The target is an oxidized purine nucleoside triphosphate hydrolase from the Patescibacteria group, or possibly one domain of it. The binder is an 82-residue minibinder.

Target sequence: MQEEKVLFKATVCIPIKDGQVLLGMKTRKIGMGCWNGYGGGVDEGETIAECAIRELEEEVGLKAKFDDLEKVAIVDFHNEKSDGSMFVSRVHFFLVKDWIGEPTETEDGAMVTPTFFDLTDLPYDKMMPADREFFPLILNGKKVLVESHYTPYQKELKREVKIQEVEELPEE

Starting binder: MKLNREEQAALFARVMREVKRMVRKYKQDQAQYGSGGLTPAGAYAEFLAFLFEVVRRMLAEVDSEGFKAEVLDAVRRYLRSQ

The two are predicted to dock like this:
Amino acid sequence: MQEEKVLFKATVCIPIKDGQVLLGMKTRKIGMGCWNGYGGGVDEGETIAECAIRELEEEVGLKAKFDDLEKVAIVDFHNEKSDGSMFVSRVHFFLVKDWIGEPTETEDGAMVTPTFFDLTDLPYDKMMPADREFFPLILNGKKVLVESHYTPYQKELKREVKIQEVEELPEE
Amino acid sequence: MKLNREEQAALFARVMREVKRMVRKYKQDQAQYGSGGLTPAGAYAEFLAFLFEVVRRMLAEVDSEGFKAEVLDAVRRYLRSQ
């Protein structure tokens, strides 16, 4: 009982086309004030890939197919809570190579300002701390397993991010 | 603004889609982080107030009070099932 299991599963999609990446601005909760890819938690009864596609449409209005997804990272976020307890979010990152539709904002204003950034000019100073570490790798053709440790609400890293480059990513 | 039947159906679907998304995010946040310094009931009350503010804004330009009431009733029924 000393090693905790992954408690939560989620996805993040990073649309990429013509040398540009589409990111959005989060206005509240984890990632507030940062540019992020598009994602959320896996629902009961859906696969990881189904979640990625659903979340992309919900968060930015883009419709993608399974063949448009490229798995690029599995990131375990070890999150401290205010009471000192911990939970782990296992997040599957996908590049999305094609889609139908134009970027939109969420109606509740939680995810706004969809913006295309050149791959050579990403806004790293306004991105989440762990993302700054592994985005350069995944945007340069690498596949990675990542372990990160954060203070509550992912405000700061508690320790150095661990990154392992791999040839293939597990399905789960 | 006067909406035909097709436009009403599309807006109804948009509202329900957004409500379901917001509820999903709220539940996930509660499971991960809890109420963030509020009581559970207090956190839920704040969430509901915001949710209805979003719905009201989505319906703000619609003239039909009957349609607005129908949408709000559907939202309330959905929330009660959660």
């Amino acid at each position: 009982m000393q090693e905790e299991k992954v408690l939560f599963k989620a996805t993040v999609c990073i649309p990429i086309k013509d040398g540009q990446v589409l990111l959005g601005m989060k206005t509240r909760k984890i990632g507030m004030g940062c540019w992020n890819g598009y994602g959320g938690g896996v629902d009961e009864g859906e696969t990881i890939a189904e979640c990625a596609i659903r979340e992309l449409e919900e968060e930015v209005g883009l419709k993608a197919k399974f063949d448009d997804l490229e798995k690029v990272a599995i990131v375990d976020f070890h999150n401290e809570k205010s009471d000192g307890s911990m939970f782990v979010s296992r997040v599957h990152f996908f590049l999305v190579k094609d889609w139908i539709g134009e970027p939109t904002e969420t109606e509740d204003g939680a995810m706004v300002t969809p913006t295309f950034f050149d791959l050579t000019d990403l806004p790293y100073d306004k991105m989440m701390p762990a993302d700054r570490e592994f985005f350069p790798l995944i945007l340069n053709g690498k596949k990675v397993l990542v372990e990160s440790h954060y203070t509550p609400y992912q405000k700061e890293l508690k320790r150095e991010v661990k990154i392992q480059e791999v040839e293939e990513l597990p399905e789960e | 603004m006067k909406l035909n039947r097709e436009e009403q159906a599309a807006l109804f679907a948009r509202v329900m889609r957004e409500v379901k998304r917001m509820v999903r995010k709220y539940k996930q946040d509660q499971a991960q982080y809890g109420s963030g310094g509020l009581t559970p009931a207090g956190a839920y009350a704040e969430f509901l107030a915001f949710l209805f503010e979003v719905v009201r804004r989505m319906l703000a330009e619609v003239d039909s009070e009957g349609f607005k009431a129908e949408v709000l009733d559907a939202v309330r029924r959905y929330l009660r099932s959660q």

The target's site has an acidic region (Asp43, Glu55, Glu58, Glu59, and a loop carrying Glu107 and Asp108) and a more hydrophobic region (Phe8 and Phe87 on strands, Ile30 and Tyr153 on loops). The binder meets it with helices 1 and 2. All structures and effects on binding described here are computed, not measured.

## Variant 1: M58K

Q: The binder's Met58, on helix 2, rests against target Glu107. Is M58K predicted to help, hurt or be neutral?

A: It hurts badly, and the starting design stays. No reliable complex is modelled, so contacts cannot explain the loss. Placing lysine near an acid evidently does not guarantee a useful salt bridge.

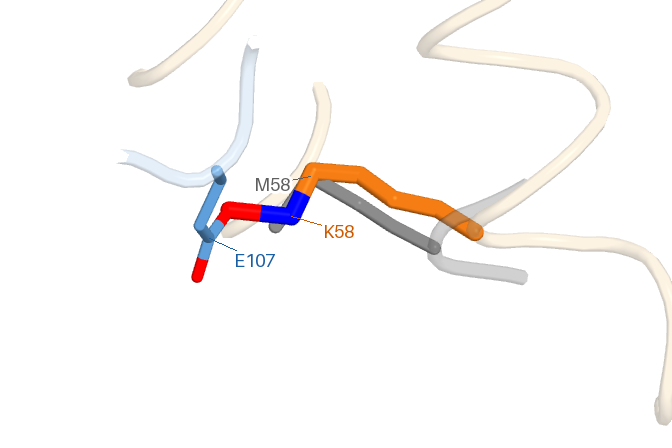
M58K beside target Glu107, with the old side chain gray, the new one orange and the target's residues blue. Throughout, dashed lines are the polar contacts of just the one model drawn; the text counts only contacts that most of the models share.

## Variant 2: K25H/Q28M

Q: On binder helix 1, Lys25 forms salt bridges with target Glu55 and Glu59 and hydrogen-bonds to the Gly39 backbone. Binder Gln28 touches target Gly41 and bonds to its backbone. Is predicted complex formation favoured or disfavoured by K25H/Q28M?

A: Neither, and the pair is not kept. His25 hydrogen-bonds to target Glu59, Met28 meets target Phe8, and binder Gln32 gains a backbone hydrogen bond with target Lys81. Gains and losses may cancel.

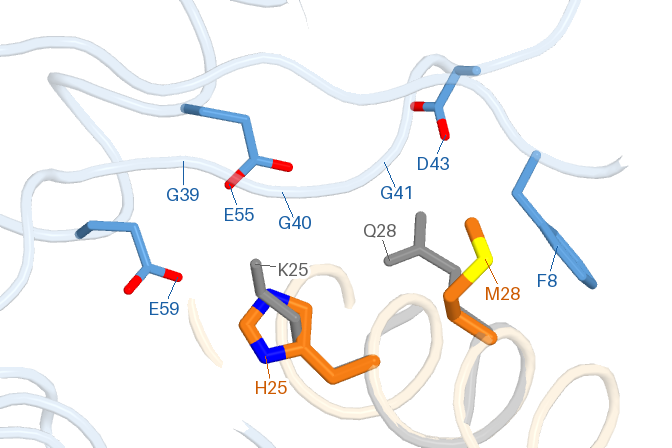
K25H/Q28M with target Phe8, Gly39, Gly41, Glu55 and Glu59.

## Variant 3: Q32R

Q: Binder Gln32, on helix 1, lies against target Phe8 and Phe87. What verdict would you give Q32R?

A: Neutral; predicted binding is about flat, and Gln32 stays. Arginine touches the same rings, and its charge appears to find no partner.

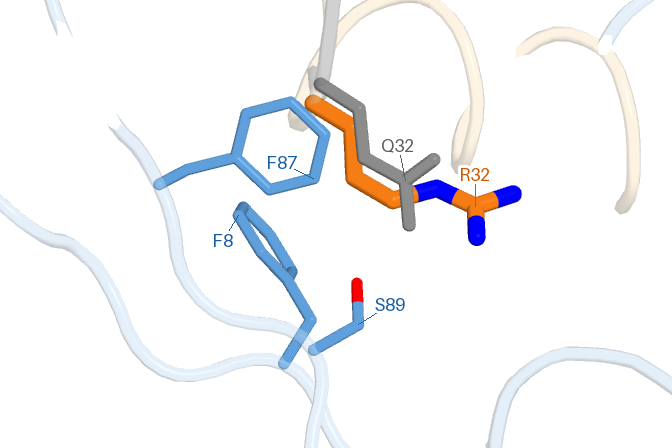
Q32R with target Phe8, Phe87 and Ser89.

## Variant 4: Q32T

Q: Threonine now replaces the same glutamine beside target Phe8 and Phe87. Does Q32T outperform the best design so far in predicted binding?

A: Yes, and Q32T is carried forward. Thr32 keeps both ring contacts and adds a backbone hydrogen bond with target Lys81. That bond also appears in variant 2 without a net gain, so the fit of a compact, branched side chain may matter too.

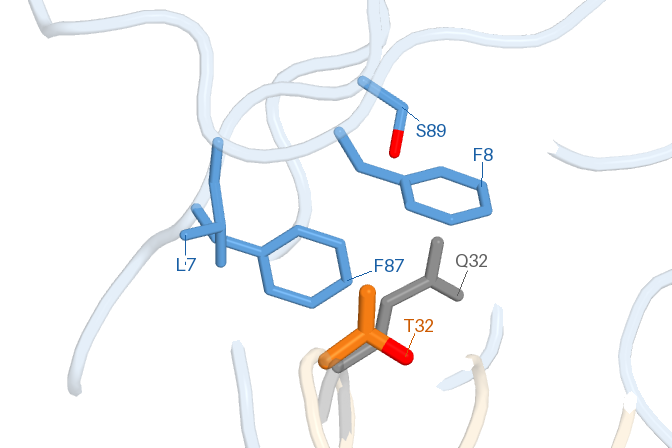
Q32T with target Leu7, Phe8, Phe87 and Ser89.

## Variant 5: R24Q

Q: Binder Arg24, on helix 1, forms salt bridges with target Asp43 and Glu58 while lying against the like-charged Arg54. Does R24Q undermine the best design so far, build on it or keep pace?

A: It severely undermines predicted binding and is dropped. No dependable binding pose emerges. Shorter, neutral glutamine cannot make the salt bridges, which probably outweigh any repulsion from Arg54.

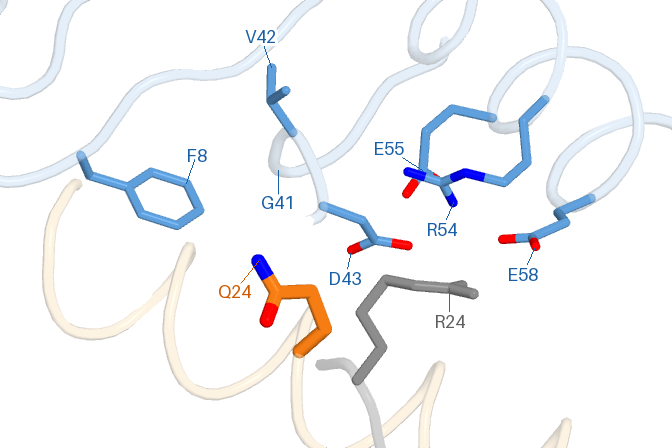
R24Q with target Asp43, Arg54, Glu55 and Glu58.

## Variant 6: Y33R

Q: Binder Tyr33, on helix 1, nestles among target Ile30, Phe87 and Tyr153. Rate Y33R: helps, hurts or neutral?

A: It hurts predicted binding, so Tyr33 stays. Arg33 loses those contacts and only grazes target Lys81. A flexible, positive side chain seems ill suited to a hydrophobic patch bordered by lysine.

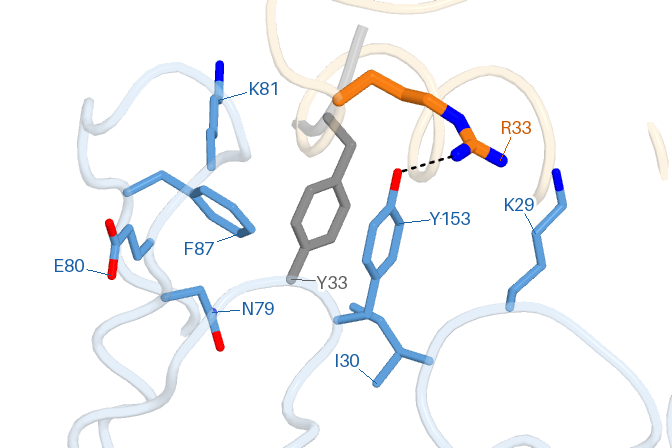
Y33R with target Ile30, Lys81, Phe87 and Tyr153.

## Variant 7: Y33M

Q: Y33M replaces the same tyrosine with nonpolar methionine. Is complex formation favoured or disfavoured?

A: Disfavoured in the prediction, and the change is set aside. Met33 still reaches target Ile30 and Tyr153 but loses Phe87, suggesting that this patch needs breadth as well as hydrophobicity.

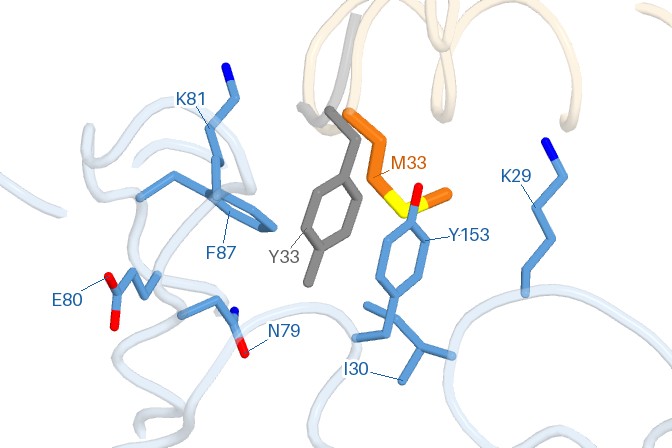
Y33M with target Ile30, Phe87 and Tyr153.

## Variant 8: A31K/V54H

Q: Binder Ala31, on helix 1, just brushes target Leu7, while Val54, on helix 2, sits against target Glu107 and Asp108. What is your verdict on A31K/V54H?

A: Unfavourable; predicted binding falls sharply, and neither change is kept. The binder cannot be placed with confidence. Either larger, more polar side chain might crowd the interface, but their effects cannot be separated.

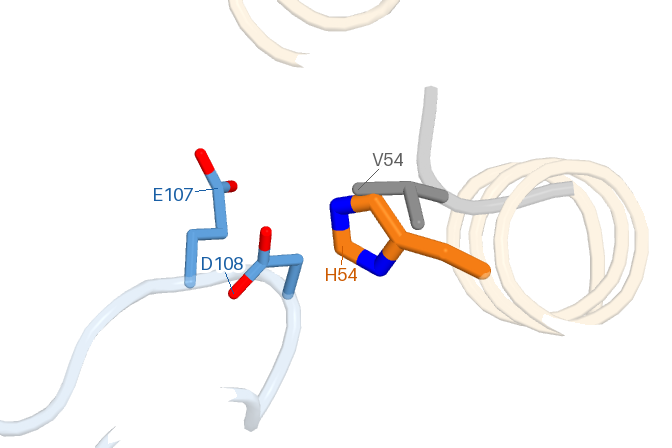
V54H with target Glu107 and Asp108.

## Variant 9: R14E/R21V

Q: On binder helix 1, Arg14 forms a salt bridge with target Glu107. Binder Arg21 pairs with target Glu59 and Asp108 and touches Glu58 and Thr106. Does R14E/R21V outperform the best design so far?

A: No, it is predicted to underperform by a wide margin and is discarded. Modelling yields no trustworthy complex. Removing both positive charges and adding a negative one probably clashes with this acidic surface, though each change's share is unknown.

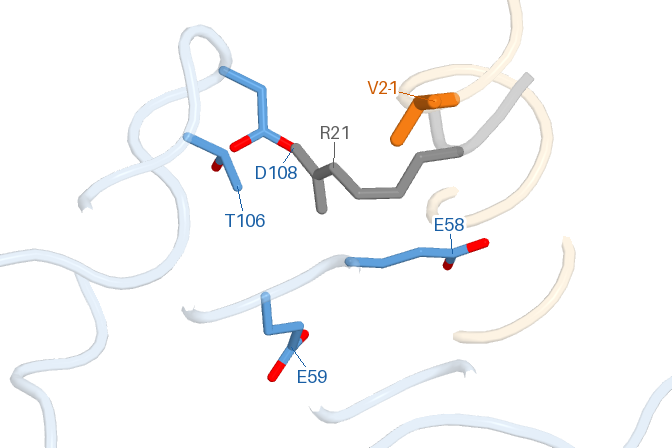
R21V with target Glu58, Glu59, Thr106 and Asp108.

## Variant 10: E18K

Q: Binder Glu18, on helix 1, touches target Glu107 and hydrogen-bonds to the Asp108 backbone, close to that residue's negative charge. Does E18K build on the best design so far, undermine it or keep pace?

A: It greatly undermines predicted binding, so Glu18 stays. Charge reversal looks attractive here, and with no reliable pose to inspect, the loss remains unexplained.

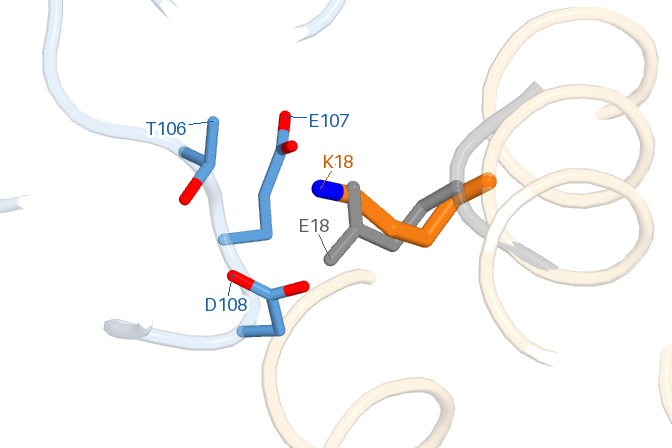
E18K with target Thr106, Glu107 and Asp108.

## Variant 11: E18L

Q: E18L puts an uncharged side chain in place of that glutamate beside target Glu107 and Asp108. Does it help, hurt or make no difference?

A: It hurts predicted binding and is not kept. Leu18 touches both acids but lacks the backbone hydrogen bond, and binder Arg24 stops packing against target Arg54. Leucine's nonpolar bulk may fit this polar loop poorly.

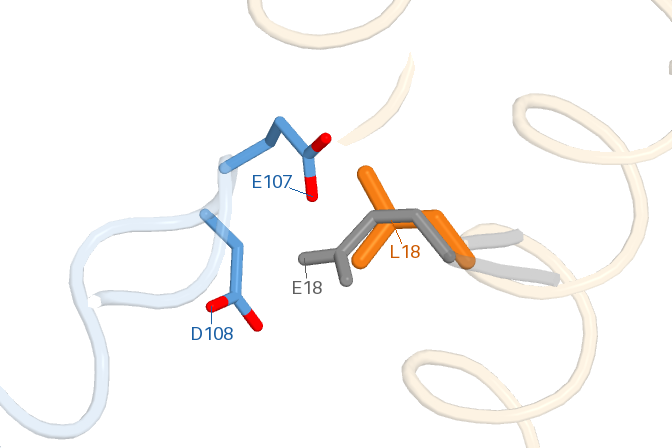
E18L with target Glu107 and Asp108.

## Variant 12: R14Q

Q: Binder Arg14, the salt-bridge partner of target Glu107, now changes alone. Does R14Q favour or disfavour complex formation?

A: It is predicted to disfavour it, and Arg14 stays. Gln14 still hydrogen-bonds to Glu107, which suggests that arginine's charge supplies something a neutral donor does not.

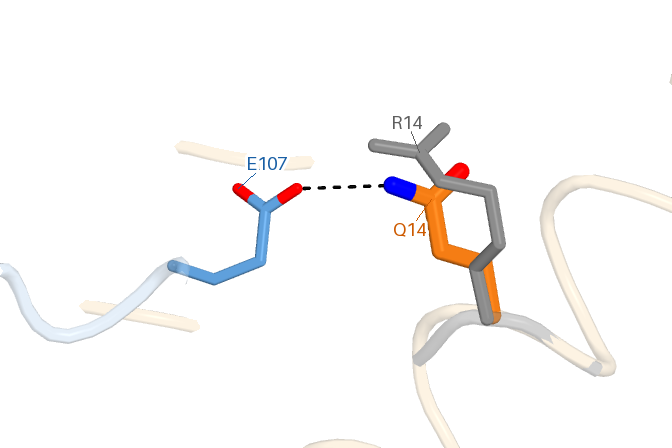
R14Q with target Glu107.

## Variant 13: Y33W

Q: Binder Tyr33 contacts target Ile30, Phe87 and Tyr153. What verdict would you give Y33W?

A: Favourable; predicted binding goes up, and Y33W joins Q32T. Trp33 keeps those partners and also reaches target Asn79, Lys81 and Pro152, although binder Arg24 loses its packing against target Asp43. The broader ring probably covers the patch more fully.

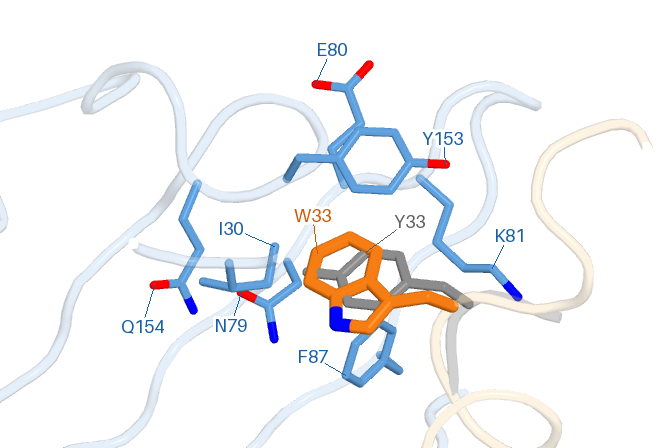
Y33W with target Ile30, Asn79, Lys81, Phe87 and Tyr153.

## Variant 14: R21E/R24N

Q: Binder Arg21 forms salt bridges with target Glu59 and Asp108, as binder Arg24 does with Asp43 and Glu58. Does R21E/R24N outperform the best design so far?

A: No, its predicted binding is far weaker, and both arginines stay. No convincing bound arrangement is found. Lost salt bridges and an acid facing other acids are likely causes, though neither change is tested alone.

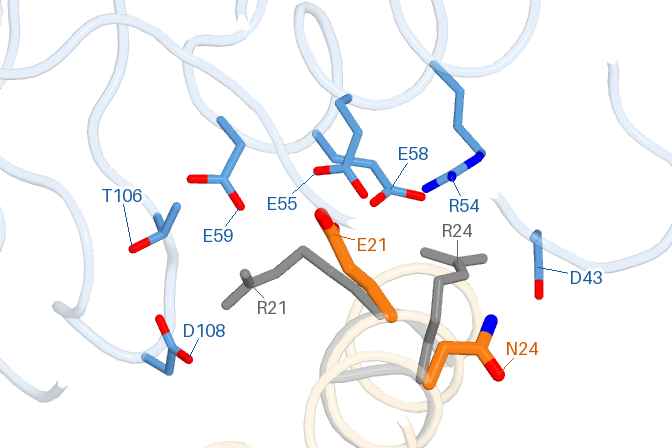
R21E/R24N laid onto the earlier design's pose, with target Asp43, Glu58, Glu59 and Asp108.

## Variant 15: R21Q/V54L

Q: Binder Arg21 pairs with target Glu59 and Asp108, and binder Val54 leans on target Glu107 and Asp108. Does R21Q/V54L undermine the best design so far, keep pace or build on it?

A: It undermines predicted binding heavily and is dropped, with no reliable complex modelled. Every variant lacking Arg21 fares badly, which points to its salt bridges, but the larger Leu54 may contribute.

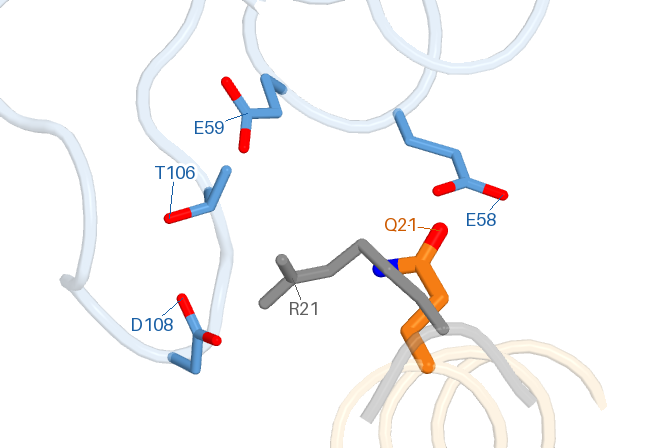
R21Q with target Glu58, Glu59, Thr106 and Asp108.

## Variant 16: E18A/Q28W

Q: Binder Glu18 touches target Glu107 and bonds to the Asp108 backbone. Binder Gln28 now touches target Phe8 and Gly41, bonding to the latter's backbone. Rate E18A/Q28W: helps, hurts or neutral?

A: It helps predicted binding, and both changes are carried forward. Ala18 still touches Glu107, Trp28 spreads across target Phe8, Lys9, Gly41 and Ser89, and binder Ala31 gains contact with Phe8. Wider packing and less charge repulsion may outweigh the lost hydrogen bonds, but neither change can be credited alone.

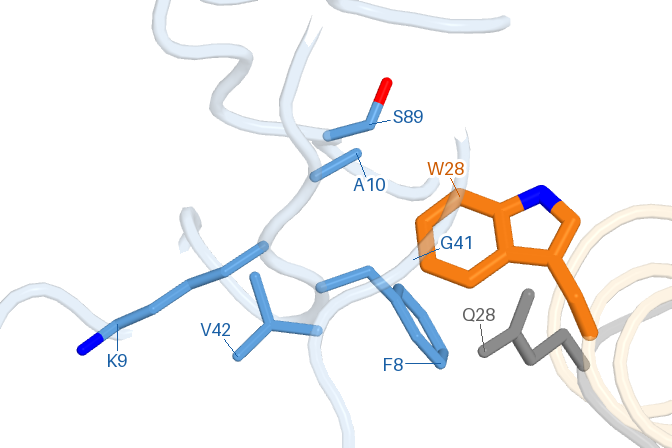
Q28W with target Phe8, Lys9, Gly41 and Ser89.

## Variant 17: W33H

Q: In the best design so far, Trp33 contacts target Ile30, Asn79, Phe87, Pro152, Tyr153 and Gln154. Is complex formation favoured or disfavoured by W33H?

A: Disfavoured, as computed, so Trp33 stays. His33 retains only Ile30, Phe87 and Tyr153. Its smaller, more polar ring probably buries less of the patch.

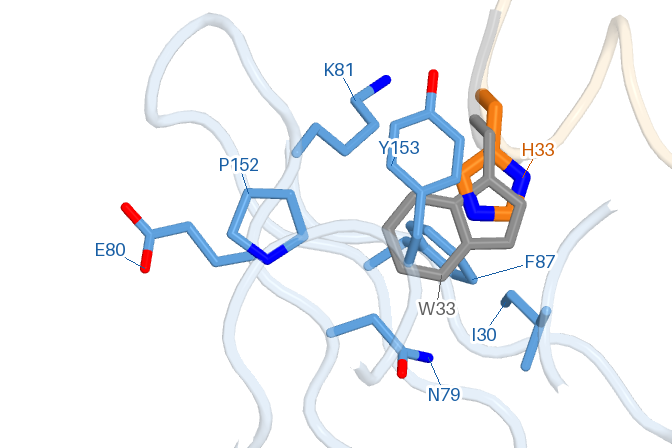
W33H with target Ile30, Asn79, Phe87, Pro152 and Tyr153.

## Variant 18: R14N/W28Y

Q: Binder Arg14 pairs with target Glu107, and binder Trp28 covers target Phe8, Lys9, Gly41 and Ser89. What is your verdict on R14N/W28Y?

A: Unfavourable; predicted binding drops steeply, and the pair is discarded. Asn14 makes no lasting contact with the target. Tyr28 keeps Phe8 and Gly41 and hydrogen-bonds to Ser89, but loses Lys9. The missing salt bridge probably matters, as with R14Q, and the smaller ring may add to the loss.

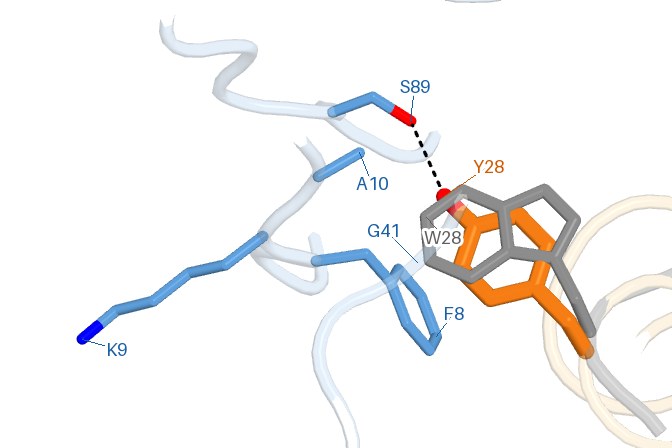
W28Y with target Phe8, Lys9, Gly41 and Ser89.

## The final design

The best design overall is variant 16, which carries E18A/Q28W/Q32T/Y33W. It is predicted to bind far better than the start, and its interface is modelled with confidence.

Final binder: MKLNREEQAALFARVMRAVKRMVRKYKWDQATWGSGGLTPAGAYAEFLAFLFEVVRRMLAEVDSEGFKAEVLDAVRRYLRSQ

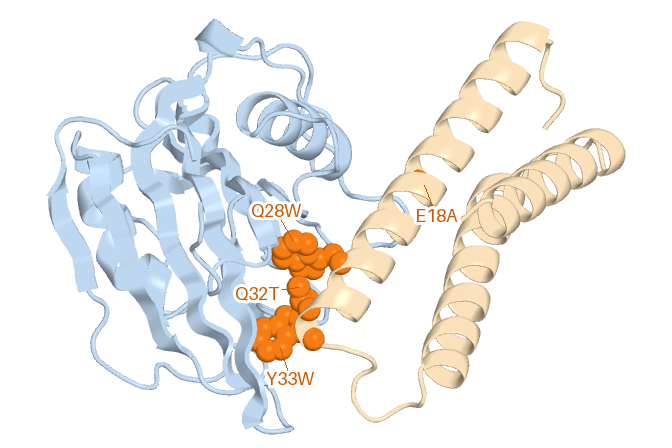
The final complex, with the target pale blue, the binder pale orange and the side chains that differ from the start as orange spheres.

## What this target wants

Facing the target's acidic region, the predictions favour arginine at binder positions 14, 21 and 24. Single changes support Arg14 and especially Arg24, whereas the evidence for Arg21 comes only from paired changes. Binder Lys25 also makes salt bridges, though histidine is tolerated there alongside Q28M.

Facing the hydrophobic region, they favour tryptophan at binder position 33 and compact threonine at 32. Tryptophan at 28 is favoured together with a small alanine at 18, beside the acidic loop.

The predictions argue against neutralizing or reversing the interface arginines, and against smaller or charged side chains at 33. They also discourage adding positive charge merely because an acid is near: lysine fares very poorly at both 18 and 58. On binder helix 2, they favour keeping nonpolar Met58 and, less certainly, Val54 against the target's Glu107–Asp108 loop.